# Fitting a nanobody to a FeoA-like domain

The surface this nanobody covers centers on an exposed β-strand edge. On one side lies a helix that mixes leucines with positively charged residues, and on the other a loop presenting proline and phenylalanine. It belongs to a ferrous iron transporter FeoA-like domain-containing protein from Eubacteriales.

The target sequence: MSLSDLQIGQSGVIQSISGNEKLAKRLLALGCLEGTEVKLKARSPFKDPLIITFRGFDLAIRKNDAKNIILA

The starting nanobody, 120 residues long: EVQLVESGGGLVQPGRSLTLSCAASGFILDSDIMGWYRQAPGKQRELVAAIYRGKTYYIDSVRGRFTISRDNAKNSIYLQMNSLRPEDTALYYCARIPSLGGDSVAMVYWGQGTQVTVSS

The predicted pose of the binder on its target:
Amino acid sequence: MSLSDLQIGQSGVIQSISGNEKLAKRLLALGCLEGTEVKLKARSPFKDPLIITFRGFDLAIRKNDAKNIILA
Amino acid sequence: EVQLVESGGGLVQPGRSLTLSCAASGFILDSDIMGWYRQAPGKQRELVAAIYRGKTYYIDSVRGRFTISRDNAKNSIYLQMNSLRPEDTALYYCARIPSLGGDSVAMVYWGQGTQVTVSS
Repeated sequence: MSLSDLQIGQSGVIQSISGNEKLAKRLLALGCLEGTEVKLKARSPFKDPLIITFRGFDLAIRKNDAKNIILA
Repeated sequence: EVQLVESGGGLVQPGRSLTLSCAASGFILDSDIMGWYRQAPGKQRELVAAIYRGKTYYIDSVRGRFTISRDNAKNSIYLQMNSLRPEDTALYYCARIPSLGGDSVAMVYWGQGTQVTVSS
């Protein structure tokens, strides 16, 4: 399953990040990498993004990019 | 630094009205999605209303009762809440949700919340 498949309030552990090197580098810089637990906190009403939380950070991430973040 | 400060909450009887305010600082209000979310005890934070440029969005349970608006001169957004019901009771949060543009990921900012309690 991917990050985009989570329900609000559901958590998952990142298994892999593929298909977007800029995203992977940005997430790594924030400490969000394979093995990190993330939770879907909320959704945006418009084109996206999704709102996830990890280690006290709340991040907006594009829905299409979230499809490439595979959860264990 | 980005800050969002909510105000205007209170205790009111069913059927009454409240206006919530969210004052923003540290960014220009007009380029991102601004939203009102709410969270009742033991529940997940849910979207209530949002505004992006000229577009507005409301969840079905508040459509026709709540109105979101933006005042760029005051760098603020508002939520007019009419015909309040007990199920509207929650901590209400103002949120800045980046539109992401050319970025893949960006920080979401929340205010500390303002409590709305609707009970007889």

The binder's CDR3 loop runs along target strand residues D58 to I61 and reaches the helix, while CDR1, CDR2 and part of the framework surround the target's P45 and F46. Numbering is sequential along each chain and follows no antibody scheme.

Every structure and change in binding here is computed, not measured. In each round, a script makes one or more substitutions in the running best, the top design so far.

## CDR3 beside the helix and strand

Round 1 tries S104P, and the variant is predicted to bind more strongly. Serine's hydrogen bonds to the target's N20 and R62 disappear, but proline stays against target L23 and adds K22. Binder G102 gains a backbone hydrogen bond to that lysine, and binder V105 reaches target I61. The ring may hold the loop in a shape that suits the helix. S104P carries forward.

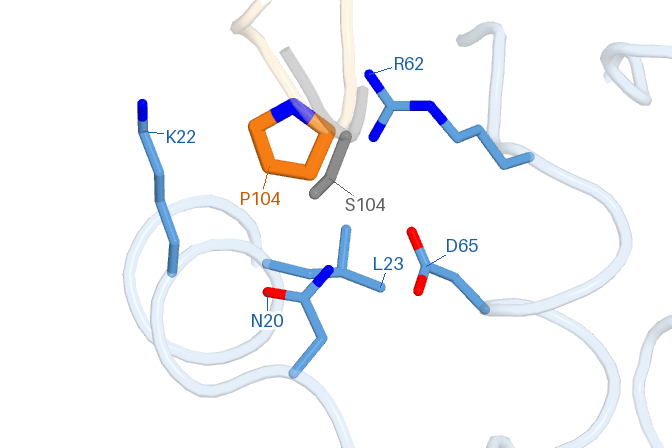
S104P near target N20, K22, L23, R62 and D65, with the old side chain gray, the new one orange and target residues blue. Each close-up shows one of several predicted models, with close polar atoms joined by dashes; the discussion ignores those that don't recur across predictions.

Round 2 combines P104R, A106R and V108I, and the modelled association is disfavored relative to the running best. R104 forms a salt bridge with target D65, but leaves K22 and sits near the like charge of R62. Binder positions 106 and 108 keep their strand contacts. Repulsion or the loss of proline could be responsible, though neither is isolated.

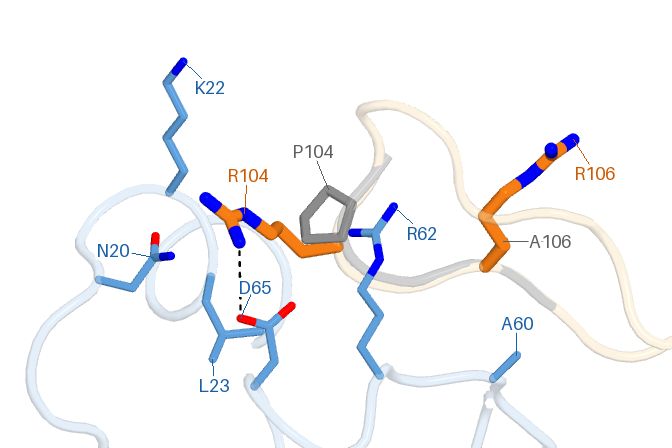
P104R and A106R with target N20, K22, L23, A60, R62 and D65.

Should round 3's A50Y and P104Q be adopted, the target is expected to be held more weakly. Y50 touches target P45 and F46, as alanine does. Q104 adds hydrogen bonds to target N20, D65 and the L23 backbone, yet binder V105 loses L23 and binder Y57 loses target P45. The new polar contacts apparently fail to offset a poorer fit.

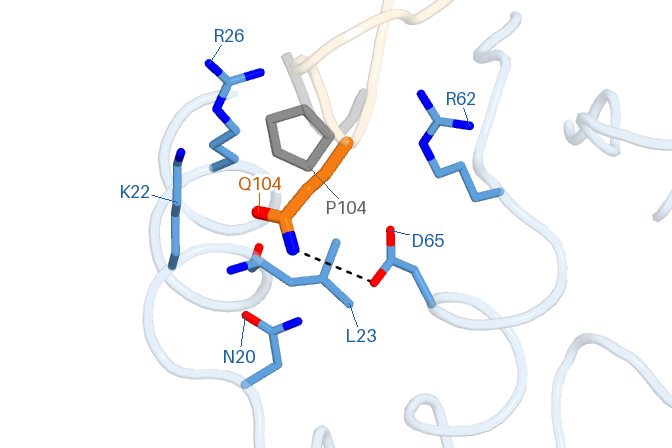
P104Q among target N20, K22, L23, R26, R62 and D65.

Round 4 puts I97E in the binder, and the computed verdict is worsened binding. Isoleucine rests against target P49 and I51, whereas glutamate keeps only I51. Binder Y37 also loses its hydrogen bond to the target's R43 backbone. A carboxylate is probably costly to bury against this nonpolar patch, and I97 stays.

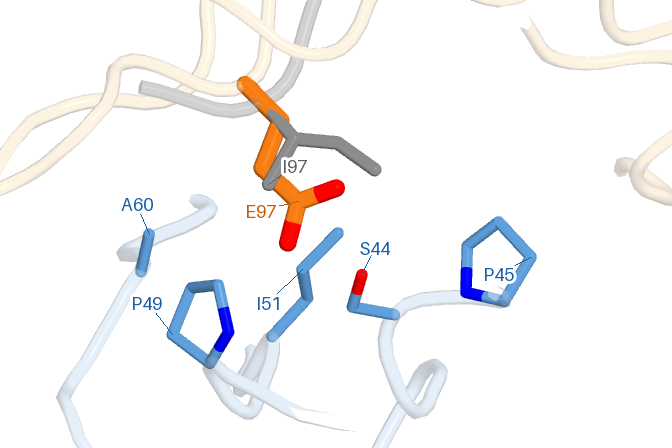
I97E with target S44, P45, P49, I51 and A60.

In round 5, G102Y and M107F are predicted to make a tighter binder. Position 102 keeps its backbone hydrogen bond to target K22. At 107, methionine touches target F57, while phenylalanine covers L59 as well. A broad ring on a hydrophobic surface is a plausible source of the gain, but the substitutions arrive together, and both carry forward.

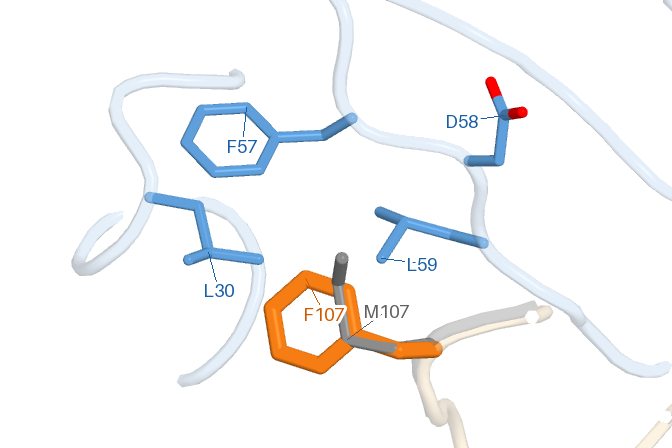
M107F beside target L30, F57, D58 and L59.

## CDR2 and the CDR3 tip

Round 6 brings K55R, T56I and D103E, a variant expected to bind more strongly. R55 keeps lysine's contact with target F46, and position 56 has no lasting contact either way. Where D103 only grazes the target, E103 forms salt bridges with its K22 and R26, plus a backbone hydrogen bond to R62. The extra methylene seems to bring the charge within reach of the helix. All three join the running best, their separate contributions unknown.

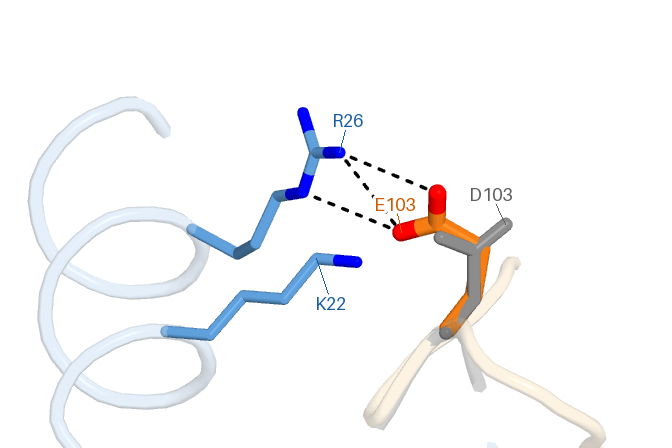
D103E with target K22 and R26.

For the binder carrying A50K and V105I in round 7, predicted association is less favorable. K50 trades target P45 for a salt bridge with D48, and binder I33 loses target P45 and F46. I105 exchanges target L59 for L27 and I61. Either larger side chain may disturb a close fit, and neither is kept.

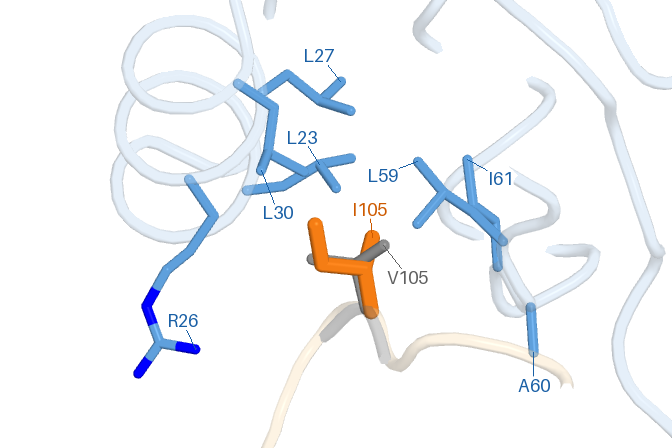
V105I among target L23, R26, L27, L30 and L59 to I61.

With Y52V adopted in round 8, the target is predicted to be held more tightly. Tyrosine leans on target F46, while valine makes no consistent contact, and binder I33 loses F46 too. The contacts do not explain the gain. Y52V carries forward.

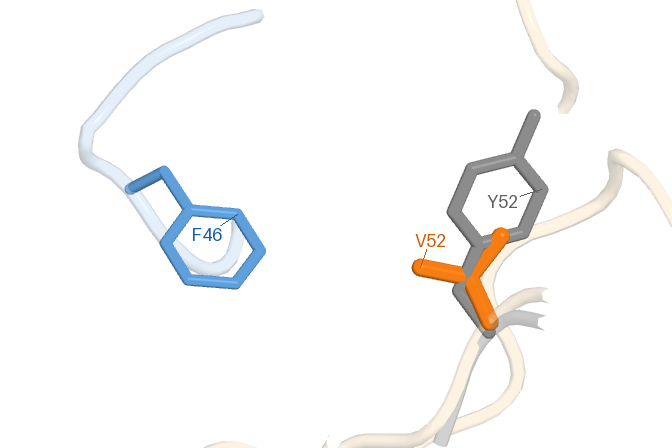
Y52V near target F46.

Round 9 tests Y102N, and the modelled verdict is steady binding. Both residues merely brush target K22 and R62, which suggests that this side chain matters little. The running best retains Y102.

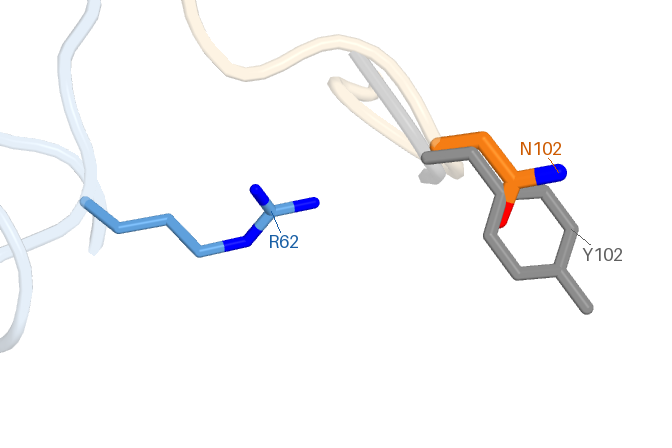
Y102N near target R62.

In round 10, R53G and A106G are expected to make the nanobody a tighter binder. Position 53 has no stable target contact before or after, and 106 keeps its backbone hydrogen bond with target A60. Glycine might ease the loop against the strand, but the unchanged contacts leave the cause open. Both substitutions are kept.

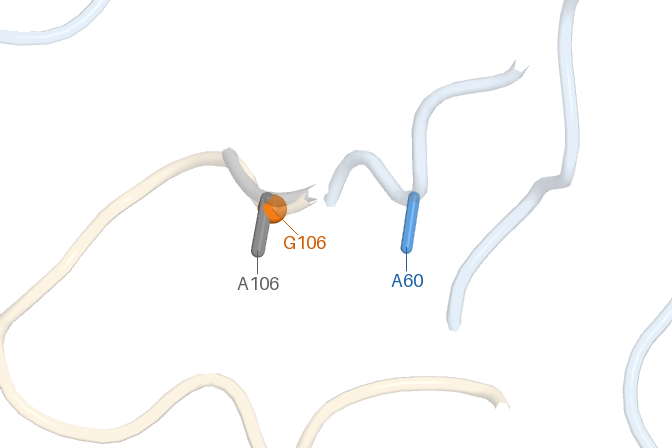
A106G beside target A60.

## CDR3 around the target's A60 and R62

Round 11's L100K variant is predicted to bind far less strongly. Leucine nestles among target P49, A60, I61 and R62, whereas lysine only skims R62. Backbone hydrogen bonds from binder positions 100, 101 and 103 to that arginine vanish. Leucine appears to anchor the loop, at a site poorly suited to another positive charge. L100 stays.

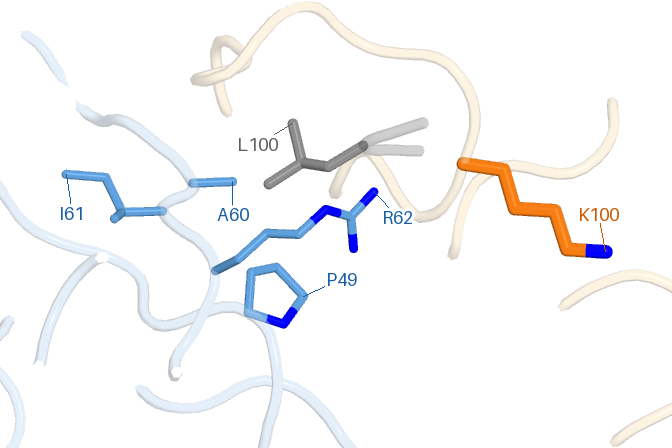
L100K with target P49, A60, I61 and R62.

With E103W, V105L and G106H in round 12, the computed association is strongly disfavored. W103 cannot form the salt bridges to target K22 and R26. L105 gives up target L23 and I61 for L30, and H106 loses the backbone pairing with target A60. Both charge matching and strand pairing suffer, so the blame cannot be assigned to one substitution. The set is dropped.

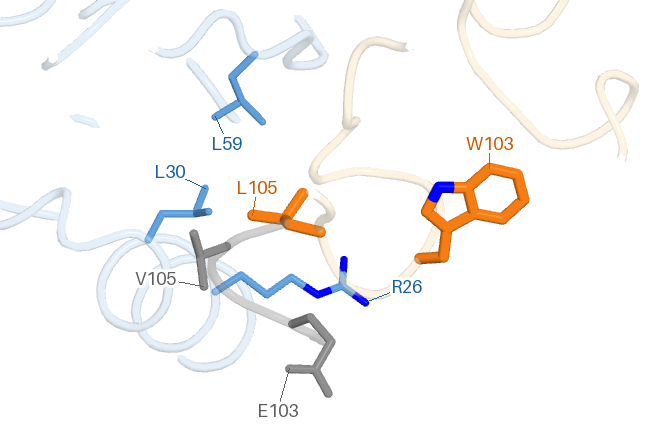
V105L and E103W with target R26, L30 and L59, the old binder overlaid on the new pose.

Should round 13's V105F and G106F be adopted, the predicted hold on the target is much weaker. F105 leaves target L23 and I61 for L27 and L30. F106 keeps the backbone bond with target A60, but binder P98 loses contact with that alanine and binder L100 loses its hydrogen bond to target R62. The added bulk may push the loop out of place, and neither ring is kept.

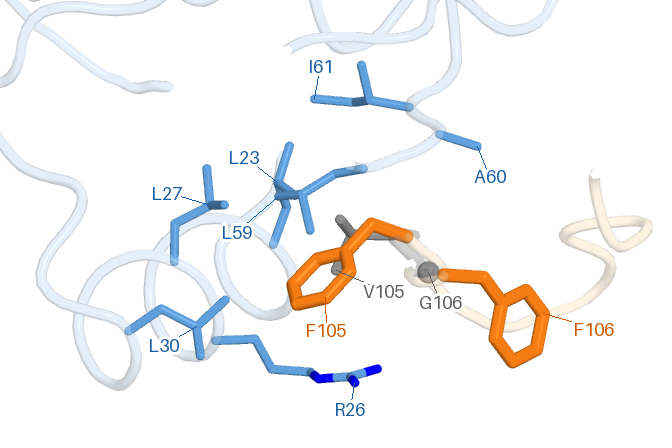
V105F and G106F among target L23, R26, L27, L30 and L59 to I61.

In round 14, Y57W and L100F are predicted to make a far looser binder. W57 keeps target P45 and F46 and adds a hydrogen bond to the P45 backbone. F100 touches the same residues as leucine but loses the backbone bond to target R62. Target K22 gains a backbone bond from binder Y102 while losing its salt bridge with binder E103. A shifted CDR3 may be the cause, though the tryptophan could contribute. Both are discarded.

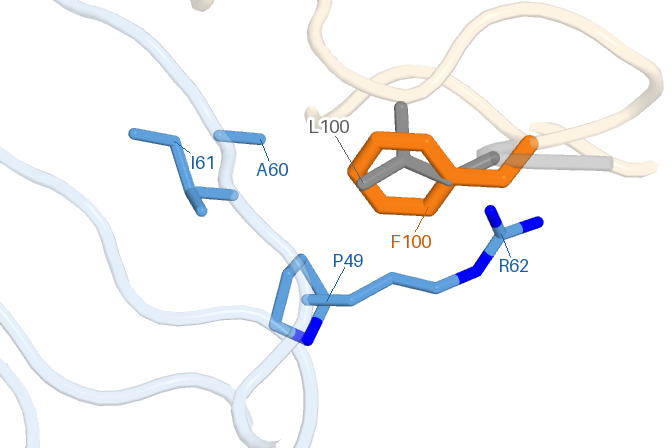
L100F with target P49, A60, I61 and R62.

Round 15 combines I56T, P104S and F107Y, and the variant is expected to bind much less strongly. Position 56 remains out of regular contact. S104 hydrogen-bonds to target N20, D65 and R62 but leaves K22, and Y107 loses target L30. Binder L100 also slips from target A60, and binder E103 loses its bridge to K22. As in round 3, polar contacts at 104 seem unable to cover the other losses. The running best stands.

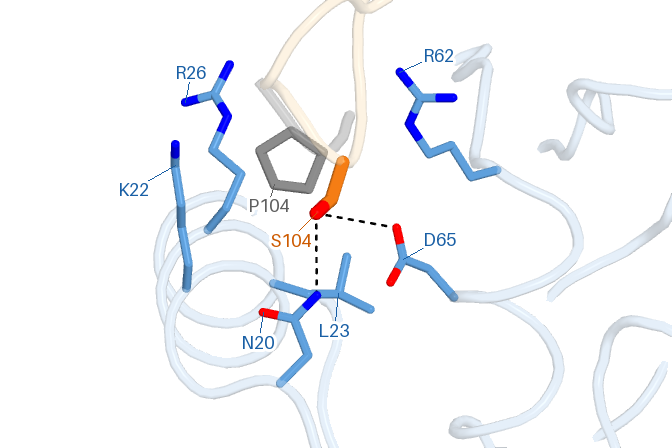
P104S among target N20, K22, L23, R26, R62 and D65.

For the binder carrying G101A in round 16, modelled association is on par with the running best. Glycine's backbone hydrogen bond to target R62 goes, and alanine makes no lasting contact in its place. That bond alone seems dispensable, though G101 is retained.

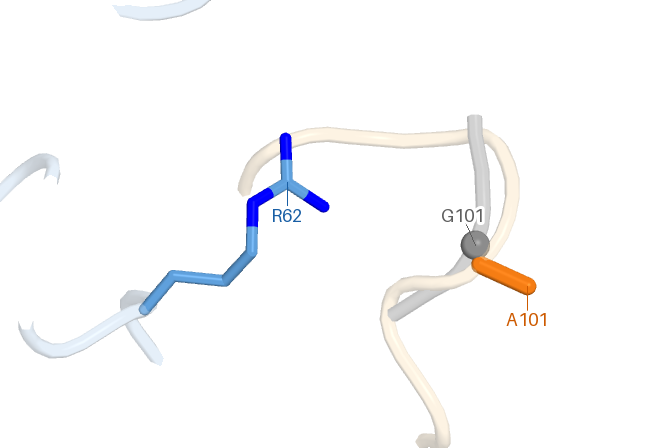
G101A near target R62.

## The strand edge at the target's D58

Should round 17's V108D be adopted, the target is expected to be held far more weakly. Valine sits against target I51, D58, L59 and A60, pairing its backbone with D58. The variant cannot be placed reliably, so its contacts are unknown. A negative charge on a mostly nonpolar patch beside D58 is a plausible problem, and V108 stays.

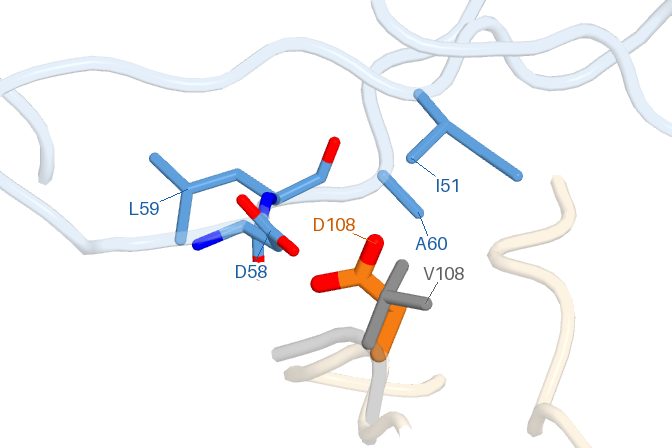
V108D overlaid on the earlier design's pose, with target I51, D58, L59 and A60.

Round 18 tries V108M, and the computed verdict is greatly worsened binding. Again, there is no trustworthy arrangement to compare with valine's seat on the target strand. Methionine is nonpolar, so hydrophobicity alone seems insufficient. The site may need valine's compact, β-branched shape, which favors strands. The running best is unchanged.

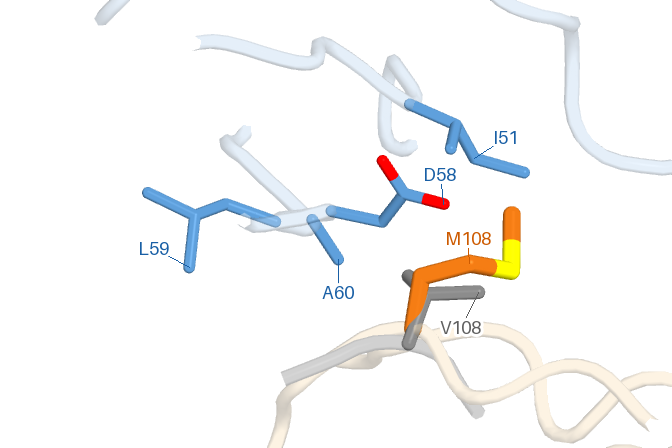
V108M overlaid on the earlier design's pose, with target I51, D58, L59 and A60.

## The whole interface

The overall best is the design from round 10, carrying Y52V, R53G, K55R, T56I, G102Y, D103E, S104P, A106G and M107F. It is predicted to bind far better than the starting nanobody, and its interface is modelled with confidence.

Its sequence: EVQLVESGGGLVQPGRSLTLSCAASGFILDSDIMGWYRQAPGKQRELVAAIVGGRIYYIDSVRGRFTISRDNAKNSIYLQMNSLRPEDTALYYCARIPSLGYEPVGFVYWGQGTQVTVSS

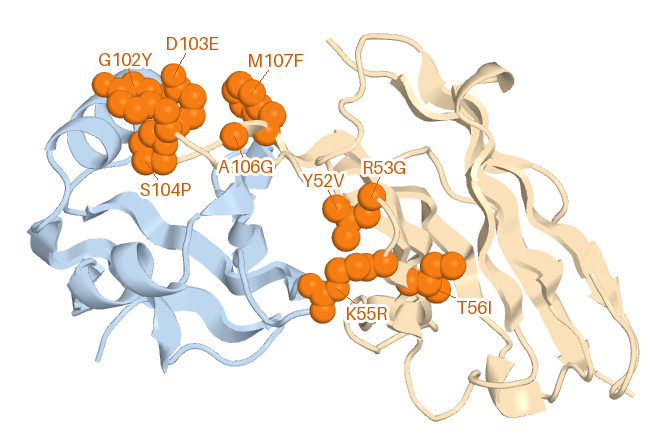
The final complex, with the target pale blue, the binder pale orange and side chains that differ from the start as orange spheres.

The predictions favor a CDR3 that pairs its backbone with the target's D58 and A60 and surrounds that strand with well-sized nonpolar side chains. Single substitutions make the clearest case for binder L100 and V108, followed by I97. Combined substitutions point, less directly, to valine at 105, glycine at 106 and phenylalanine at 107.

At the helix, the predictions favor proline at binder position 104 and, with less certainty, glutamate at 103 to meet target K22 and R26. Around target P45 and F46, the preferred binder keeps A50 and Y57 and has valine in place of tyrosine at 52. Binder positions 101 and 102 tolerate the changes tried.

The predictions argue against charge at 97, 100 or 108, methionine at 108, and probably extra bulk at 50, 100, 105 or 106. They also discourage giving up the proline at 104 for added hydrogen bonds or a salt bridge. On this surface, a new polar contact seems most useful when the nonpolar fit around it survives.